# Tuning a nanobody against ribosomal protein bS6

The target was small ribosomal subunit protein bS6 from Chloroflexota, possibly just one domain of it, and the binder was a 113-residue nanobody. All structures and binding outcomes here were computed, not measured.

Target sequence: MRDYEMIFIVHPEVDREGLSGVVEEVKGLIEANGGTVRKVEPWGLRRLAYPIQKVREGHYVYMELGLEPDGVAKVERGLKLKEQVIRHLIVRIEE

Starting nanobody, numbered sequentially along the chain: QVQLVESGGGLVQPGRSLRLSCAASGYTGIFLQMAWYRQAPGKQRELVASIFIDGTANYADSVKGRFTISRDNGKNTVYLQMNSLKPEDTAVYYCNVRSGEYWGQGTQVTVSS

Predicted structure:
């Protein structure tokens, strides 16, 4: 089990209830792949450095995770399949 | 443990520039995000700029076009180039990593005639 930081960005047209649902789906994806969600922080609606899918902003959600090394690729694949998630980044927390 | 040391603050005249630096020590990895916040007297601390490991930056509207955030991942260092400074930029500027987990002690920026 290793620790990771993650950010994912949700399409700006998703409302508050929809955003909460996406966050729960992402938590479920992590847990289904043997991971643990240690911290969740919504960062709110923010502008993108460049447009993604013709949008100029998105809902940023920060998480800290525990994953086995092979779990990272599985979580990333699941995130790519989520239409409302327009971008993600996962980085290992070194000790 | 992670320690953050800010530098580059000072007293400057309106329209001038400053460059802030923040070096992280006690950490062998690379942070997903590094950020600059500021807090003026009597106000809440606010995000000024943030930058992800891939170089993607985000700015508060009040500083966009005037400030530039950058990072050197090899040195675990984040910079804030502050151009066209205004009196309303006067604040203590704080470096942050790990989404508020680690903060520096802050560096004072004062923009005054």
């Amino acid at each position: 089990m290793r620790d990771y930081e993650m950010i994912f960005i949700v399409h700006p047209e998703v409302d508050r209830e929809g955003l909460s649902g996406v966050v729960e789906e992402v938590k479920g994806l992590i847990e289904a792949n043997g991971g643990t969600v240690r911290k969740v922080e919504p960062w709110g609606l923010r502008r993108l450095a460049y447009p993604i899918q013709k949008v100029r902003e998105g809902h940023y959600v920060y998480m800290e995770l525990g994953l086995e090394p092979d779990g990272v690729a599985k979580v990333e694949r699941g995130l790519k399949l989520k239409e409302q998630v327009i971008r993600h980044l996962i980085v290992r927390i070194e000790e | 443990q992670v320690q953050l040391v800010e530098s580059g603050g000072g007293l400057v005249q309106p329209g001038r520039s400053l460059r802030l630096s923040c070096a992280a020590s006690g950490y062998t990895g690379i942070f997903l995000q590094m950020a600059w916040y500021r807090q003026a007297p009597g106000k809440q601390r606010e995000l000024v700029a943030s930058i992800f490991i891939d170089g993607t930056a985000n700015y508060a509207d009040s500083v966009k076009g005037r400030f530039t955030i950058s990072r050197d991942n090899g040195k675990n260092t984040v910079y804030l180039q502050m151009n066209s400074l205004k009196p309303e930029d006067t604040a203590v500027y704080y470096c942050n990593v790990r989404s508020g987990e680690y903060w520096g002690q802050g560096t004072q920026v004062t923009v005054s005639s």

The starting design sat mainly against the target's strands. In CDR1, Leu32 nestled among the target's Glu5, Met6, Ile7, Tyr62, Leu89 and Val91, while Tyr27 reached the target's Glu94. In CDR2, Phe52 covered a neighboring hydrophobic patch and Asp54 paired with the target's Arg87. In CDR3, Arg98 paired with the target's Glu64, and Ser99 hydrogen-bonded to its Glu41 and Trp43.

Each round tested one nanobody mutation against the incumbent, the best design up to that point.

## Round 1: aspartate in place of Ser99

Aspartate at this CDR3 position was predicted to be harmful, and the mutation was dropped. Serine had hydrogen-bonded to the target's Glu41 and Trp43 while resting against its Trp43 and Tyr62. The variant could not be placed reliably, but a larger, negative side chain beside a glutamate was probably a poor match.

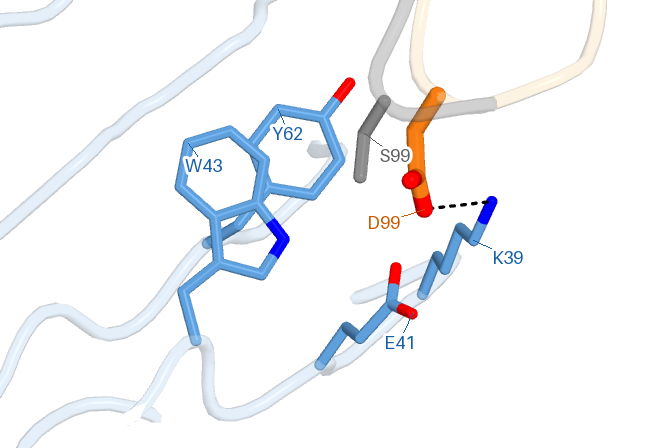
Aspartate in place of Ser99 near the target's Lys39, Glu41, Trp43 and Tyr62, with the old side chain gray, the new one orange and target residues blue. Each close-up shows one of several predicted models, with close polar atoms joined by dashes; the description keeps to bonds found in a majority of the models.

## Round 2: tyrosine in place of Ala57

With tyrosine here in CDR2, predicted affinity increased greatly, and the variant became the incumbent. Alanine had only grazed the target's Ala49, whereas tyrosine packed against it, plausibly covering surface that a methyl group could not. Elsewhere, the nanobody's Thr56 gained contact with the target's Tyr50, and its Ser99 gained a backbone hydrogen bond to the target's Lys39.

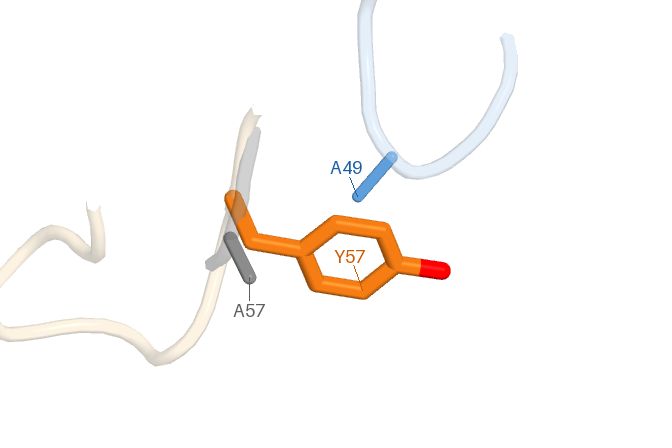
Tyrosine in place of Ala57, with the target's Ala49.

## Round 3: histidine in place of Arg98

This CDR3 mutation was expected to hurt badly and was rejected. Arginine had lain along the target's Glu5 and Ile93 and formed a salt bridge with its Glu64. No dependable model of the new complex emerged. Histidine is shorter and mostly neutral, so it likely offered neither the reach nor the charge for this acidic patch.

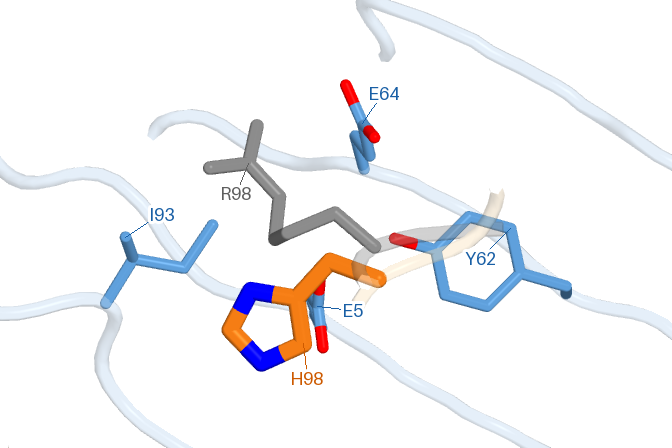
Histidine in place of Arg98, with the target's Glu5, Tyr62, Glu64 and Ile93.

## Round 4: serine in place of Thr56

The serine variant was predicted to bind better and took over as incumbent, keeping Tyr57. Threonine had packed against the target's Ala49 and Tyr50, while serine merely brushed its Arg87. However, the nanobody's Asn58 now hydrogen-bonded to the target's Arg46, Tyr60 and Arg47 backbone. Removing a methyl group may have let CDR2 settle into a better position for those bonds.

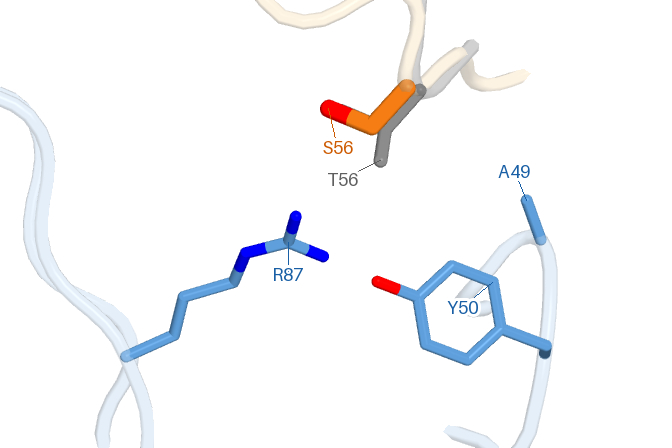
Serine in place of Thr56, with the target's Ala49, Tyr50 and Arg87.

## Round 5: threonine in place of Ser99

Predicted affinity decreased sharply with threonine, so serine stayed. Threonine retained a hydroxyl that could in principle have bonded to the target's Glu41 and Trp43, yet its binding position was uncertain. The extra methyl may not have fitted against the target's Trp43 and Tyr62.

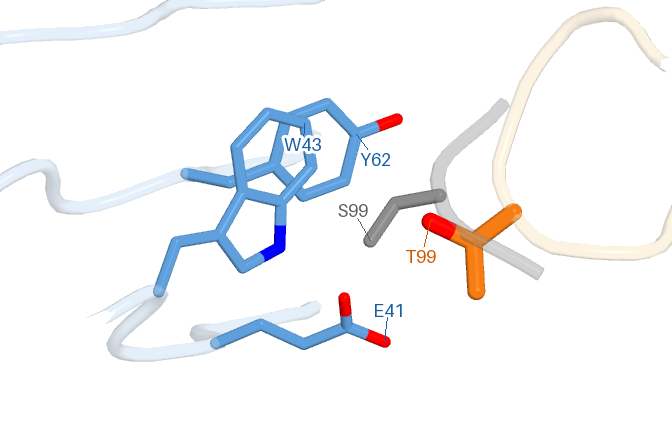
Threonine in place of Ser99, with the target's Glu41, Trp43 and Tyr62.

## Round 6: phenylalanine in place of Leu32

Phenylalanine in this CDR1 position was expected to reduce affinity greatly and was not kept. Leucine had fitted among the target's Met6, Ile7, Tyr62, Leu89 and Val91, with its backbone bonded to the target's Glu5. The variant yielded no trustworthy arrangement. Both side chains are hydrophobic, which suggested that the larger, rigid ring was the wrong shape.

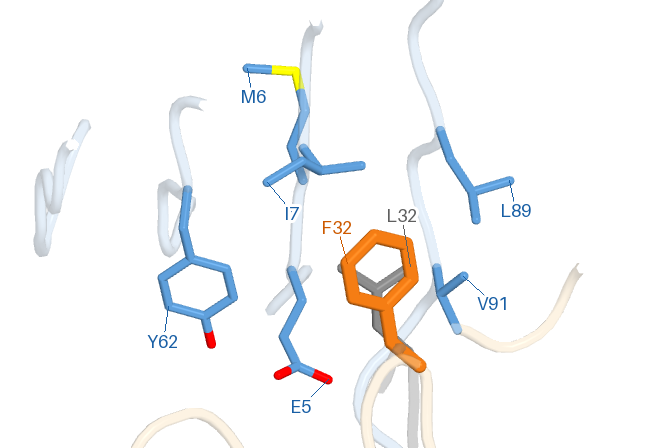
Phenylalanine in place of Leu32, with the target's Glu5, Met6, Ile7, Tyr62, Leu89 and Val91.

## Round 7: serine in place of Asn58

Shortening this CDR2 side chain was predicted to be harmful, and the incumbent stood. Asparagine had hydrogen-bonded to the target's Arg46, Tyr60 and Arg47 backbone, whereas serine only skimmed the arginines. An amide can donate and accept through separate atoms, and a short hydroxyl apparently could not span the same partners.

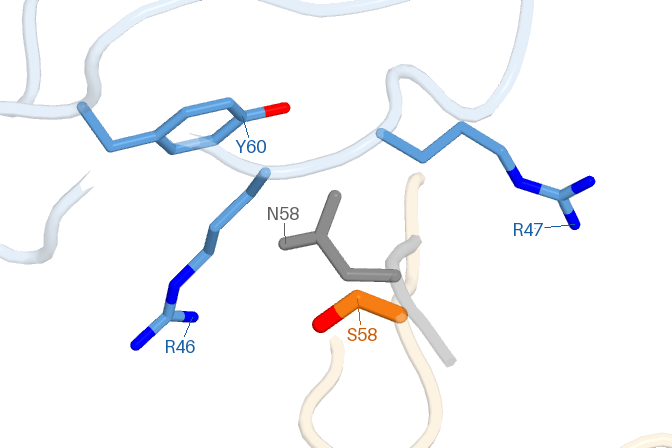
Serine in place of Asn58, with the target's Arg46, Arg47 and Tyr60.

## Round 8: phenylalanine in place of Tyr57

Removing the tyrosine hydroxyl was predicted to be harmless, though it offered no clear gain, so tyrosine remained. Both rings packed against the target's Ala49. This suggested that the ring supplied the benefit and the hydroxyl added little.

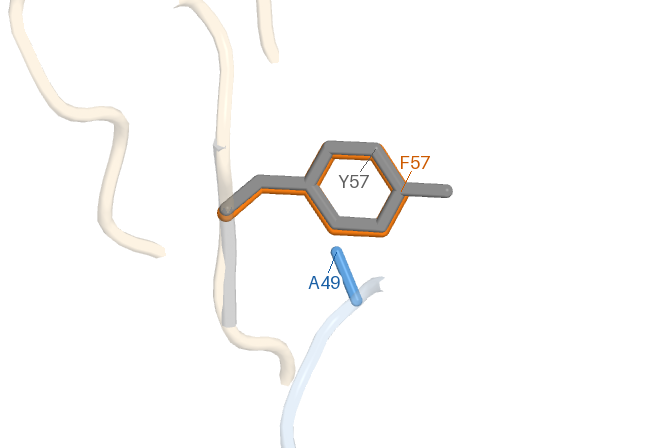
Phenylalanine in place of Tyr57, with the target's Ala49.

## Round 9: glutamine in place of Asp54

The glutamine variant was predicted to bind far worse and was discarded. Aspartate had formed a salt bridge with the target's Arg87 and packed against its Leu89. Neutral glutamine lost the bridge and hardly met that leucine. The nanobody's Ser50, Phe52 and Tyr57 also lost contacts, with the target's Arg46, Leu89 and Ala49 respectively, so the charge pair may have anchored much of CDR2.

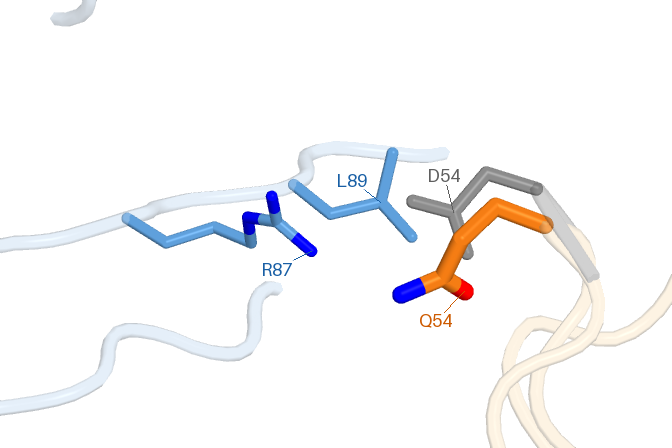
Glutamine in place of Asp54, with the target's Arg87 and Leu89.

## Round 10: valine in place of Ser56

Valine was expected to hurt considerably, and serine was retained. It packed against the target's Tyr50 and Arg87, making more direct contact than serine had. But the nanobody's Asn58 lost its hydrogen bonds to the target's Arg46 and Tyr60, and its Ser50 lost its bond to that arginine too. As with threonine, a branched side chain here seemed to keep its neighbors from their partners.

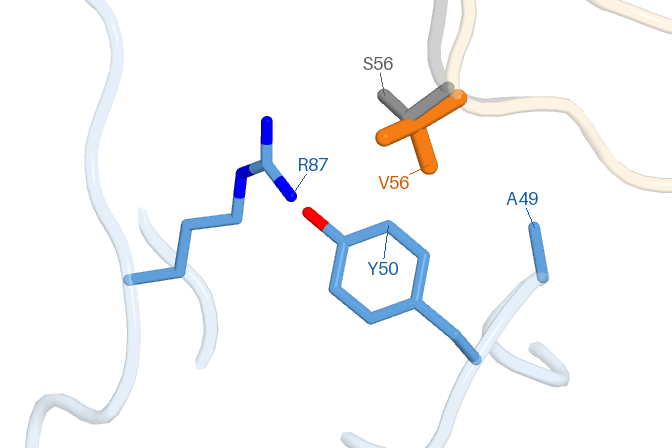
Valine in place of Ser56, with the target's Ala49, Tyr50 and Arg87.

## Round 11: phenylalanine in place of Ser99

An aromatic ring here caused a large decrease in predicted affinity and was rejected. Although the target's Trp43 and Tyr62 might look like stacking partners, the modelling found no convincing fit. Phenylalanine removed the hydroxyl that had bonded to the target's Glu41 and Trp43, and probably crowded the site.

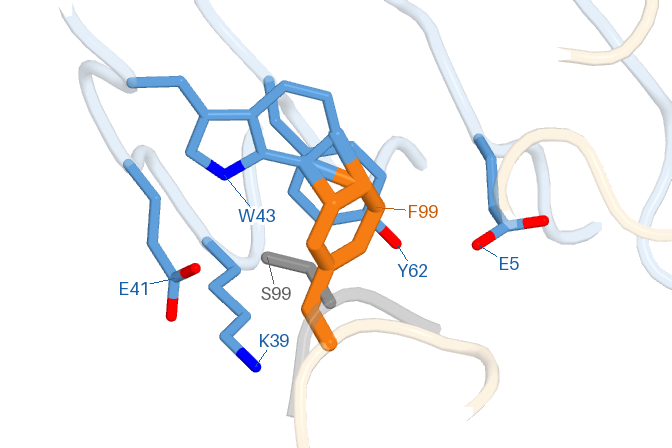
Phenylalanine in place of Ser99, with the target's Glu5, Lys39, Glu41, Trp43 and Tyr62.

## Round 12: glycine in place of Tyr57

This mutation was predicted to be very harmful, leaving the incumbent unchanged. Where tyrosine had packed against the target's Ala49, glycine made only glancing contact with its Arg47, Leu48 and Ala49. The nanobody's Asp54 also slipped off the target's Leu89, and its Asn58 lost the bond to the target's Arg46. Together with alanine and phenylalanine, this pointed to a need for bulk that steadied the loop.

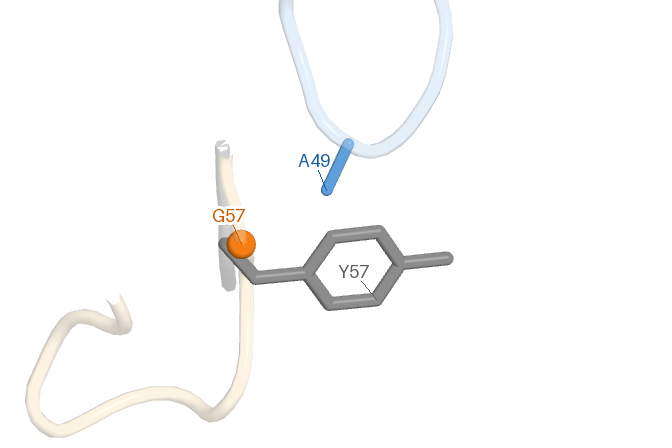
Glycine in place of Tyr57, with the target's Ala49.

## Round 13: leucine in place of Phe52

Leucine was expected to reduce affinity and was not carried forward. Phenylalanine had spanned the target's Ile7, Trp43, Tyr60 and Leu89, but leucine reached only the aromatic pair. The nanobody's Tyr57 also lost its packing, and its Asn58 lost bonds to the target's Arg46 and Arg47 backbone. The patch apparently needed the breadth of a ring.

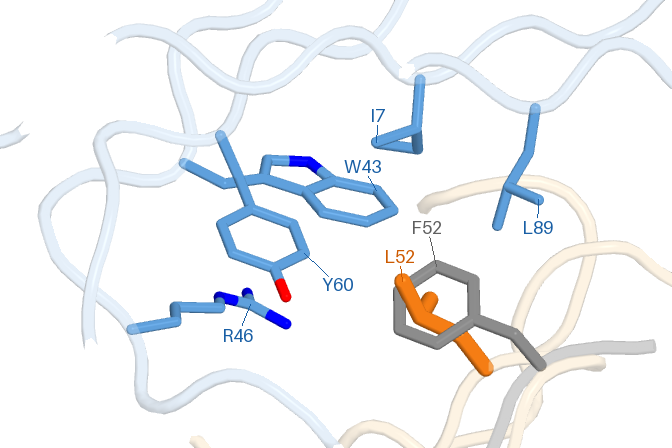
Leucine in place of Phe52, with the target's Ile7, Trp43, Arg46, Tyr60 and Leu89.

## Round 14: threonine in place of Asp54

With threonine, the nanobody was predicted to bind much worse, so aspartate stayed. The variant's placement was too uncertain to read contacts from. Like glutamine, threonine could not supply the charge for a salt bridge with the target's Arg87, the simplest explanation for both results.

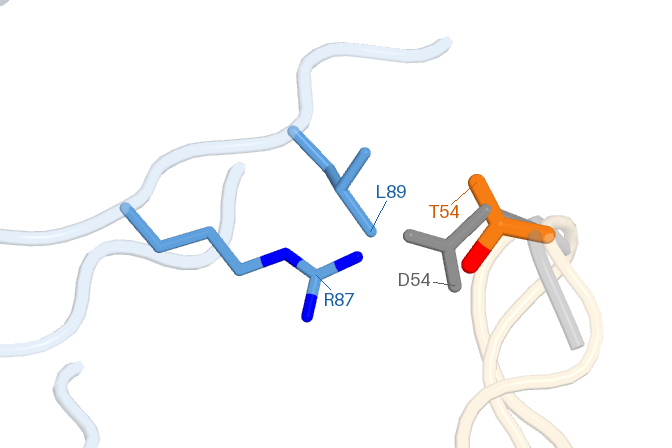
Threonine in place of Asp54, laid onto the incumbent's pose, with the target's Arg87 and Leu89.

## Round 15: glutamate in place of Asn58

Predicted affinity decreased steeply with glutamate, which was dropped. It packed against the target's Arg46 and formed a salt bridge with it, but gave up asparagine's bonds to the target's Tyr60 and Arg47 backbone. Glutamate is longer and cannot normally donate a hydrogen bond, and the new charge pair apparently did not repay the lost network.

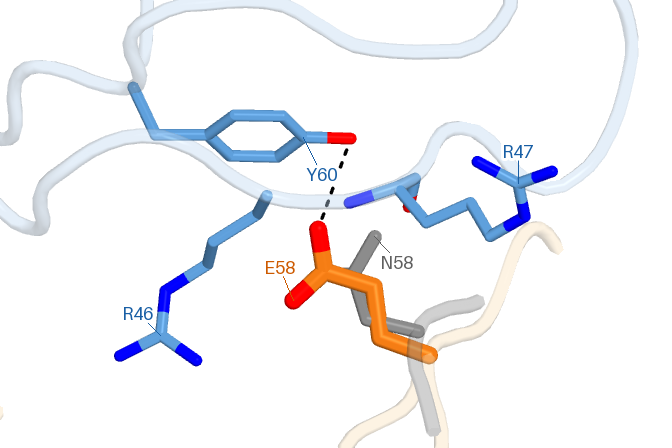
Glutamate in place of Asn58, with the target's Arg46, Arg47 and Tyr60.

## Round 16: leucine in place of Ser99

Leucine was expected to hurt severely and was set aside. No credible complex was obtained, and leucine had no hydroxyl to offer the target's Glu41 and Trp43. Every replacement tried here was larger than serine, consistent with a tight, polar site.

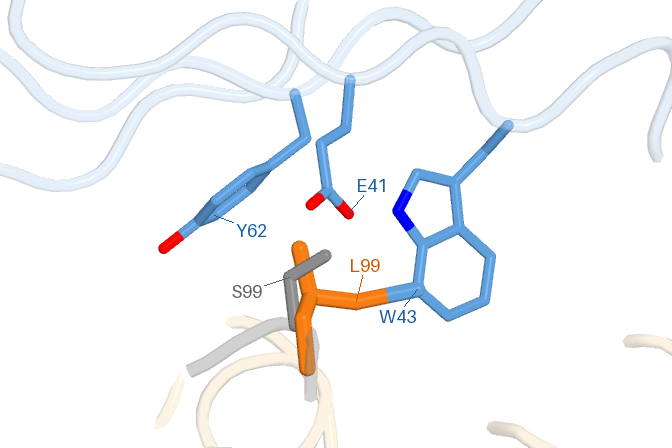
Leucine in place of Ser99, with the target's Glu41, Trp43 and Tyr62.

## Round 17: histidine in place of Thr28

This CDR1 mutation was expected to enhance affinity and gave a new incumbent. Threonine had scarcely reached the target's Glu94 and Glu95, while histidine packed against both. The backbones of the nanobody's His28 and Gly29 now hydrogen-bonded to that of the target's Glu94, and the nanobody's Tyr27 gained packing against the target's Ile93 and Glu95. The ring may have helped draw the target's tail alongside CDR1.

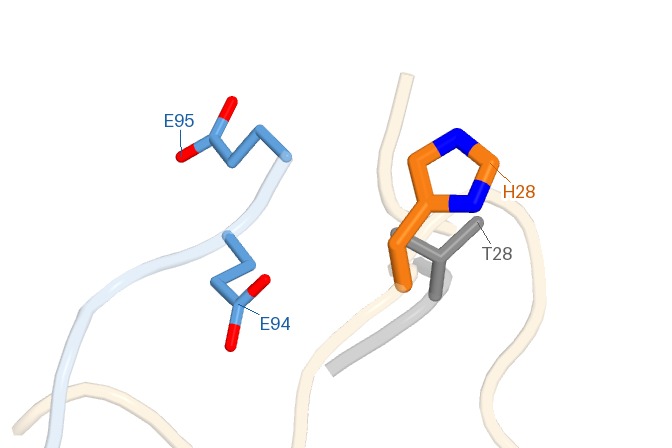
Histidine in place of Thr28, with the target's Glu94 and Glu95.

## The final design

The best design combined tyrosine in place of Ala57, serine in place of Thr56 and histidine in place of Thr28. It was predicted to bind far better than the start, with a confidently modelled interface.

Final nanobody: QVQLVESGGGLVQPGRSLRLSCAASGYHGIFLQMAWYRQAPGKQRELVASIFIDGSYNYADSVKGRFTISRDNGKNTVYLQMNSLKPEDTAVYYCNVRSGEYWGQGTQVTVSS

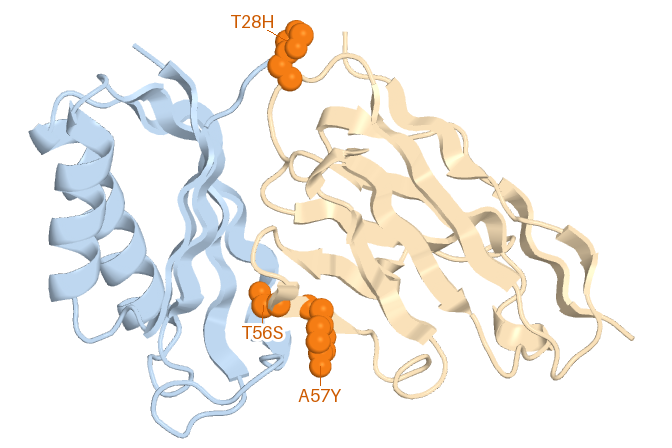
The final complex, with the target pale blue, the nanobody pale orange and the side chains that differ from the start as orange spheres.

## What this target wants from a binder

On the hydrophobic strand surface, the predictions favored leucine at nanobody position 32 and phenylalanine at 52. Around them, they favored aspartate at 54 for the target's Arg87, arginine at 98 for its Glu64, asparagine at 58 for its Arg46, Arg47 and Tyr60, and serine at 99 for its Glu41 and Trp43. At the edges, they favored an aromatic ring at 57 over the target's Ala49, a small serine at 56, and histidine at 28 along the target's acidic tail.

They argued against enlarging nanobody positions 32 or 99, shrinking 52 or 57, branching at 56, and removing the charges at 54 or 98. They also disfavored gaining local packing or a salt bridge at the expense of the hydrogen bonds around the nanobody's Asn58.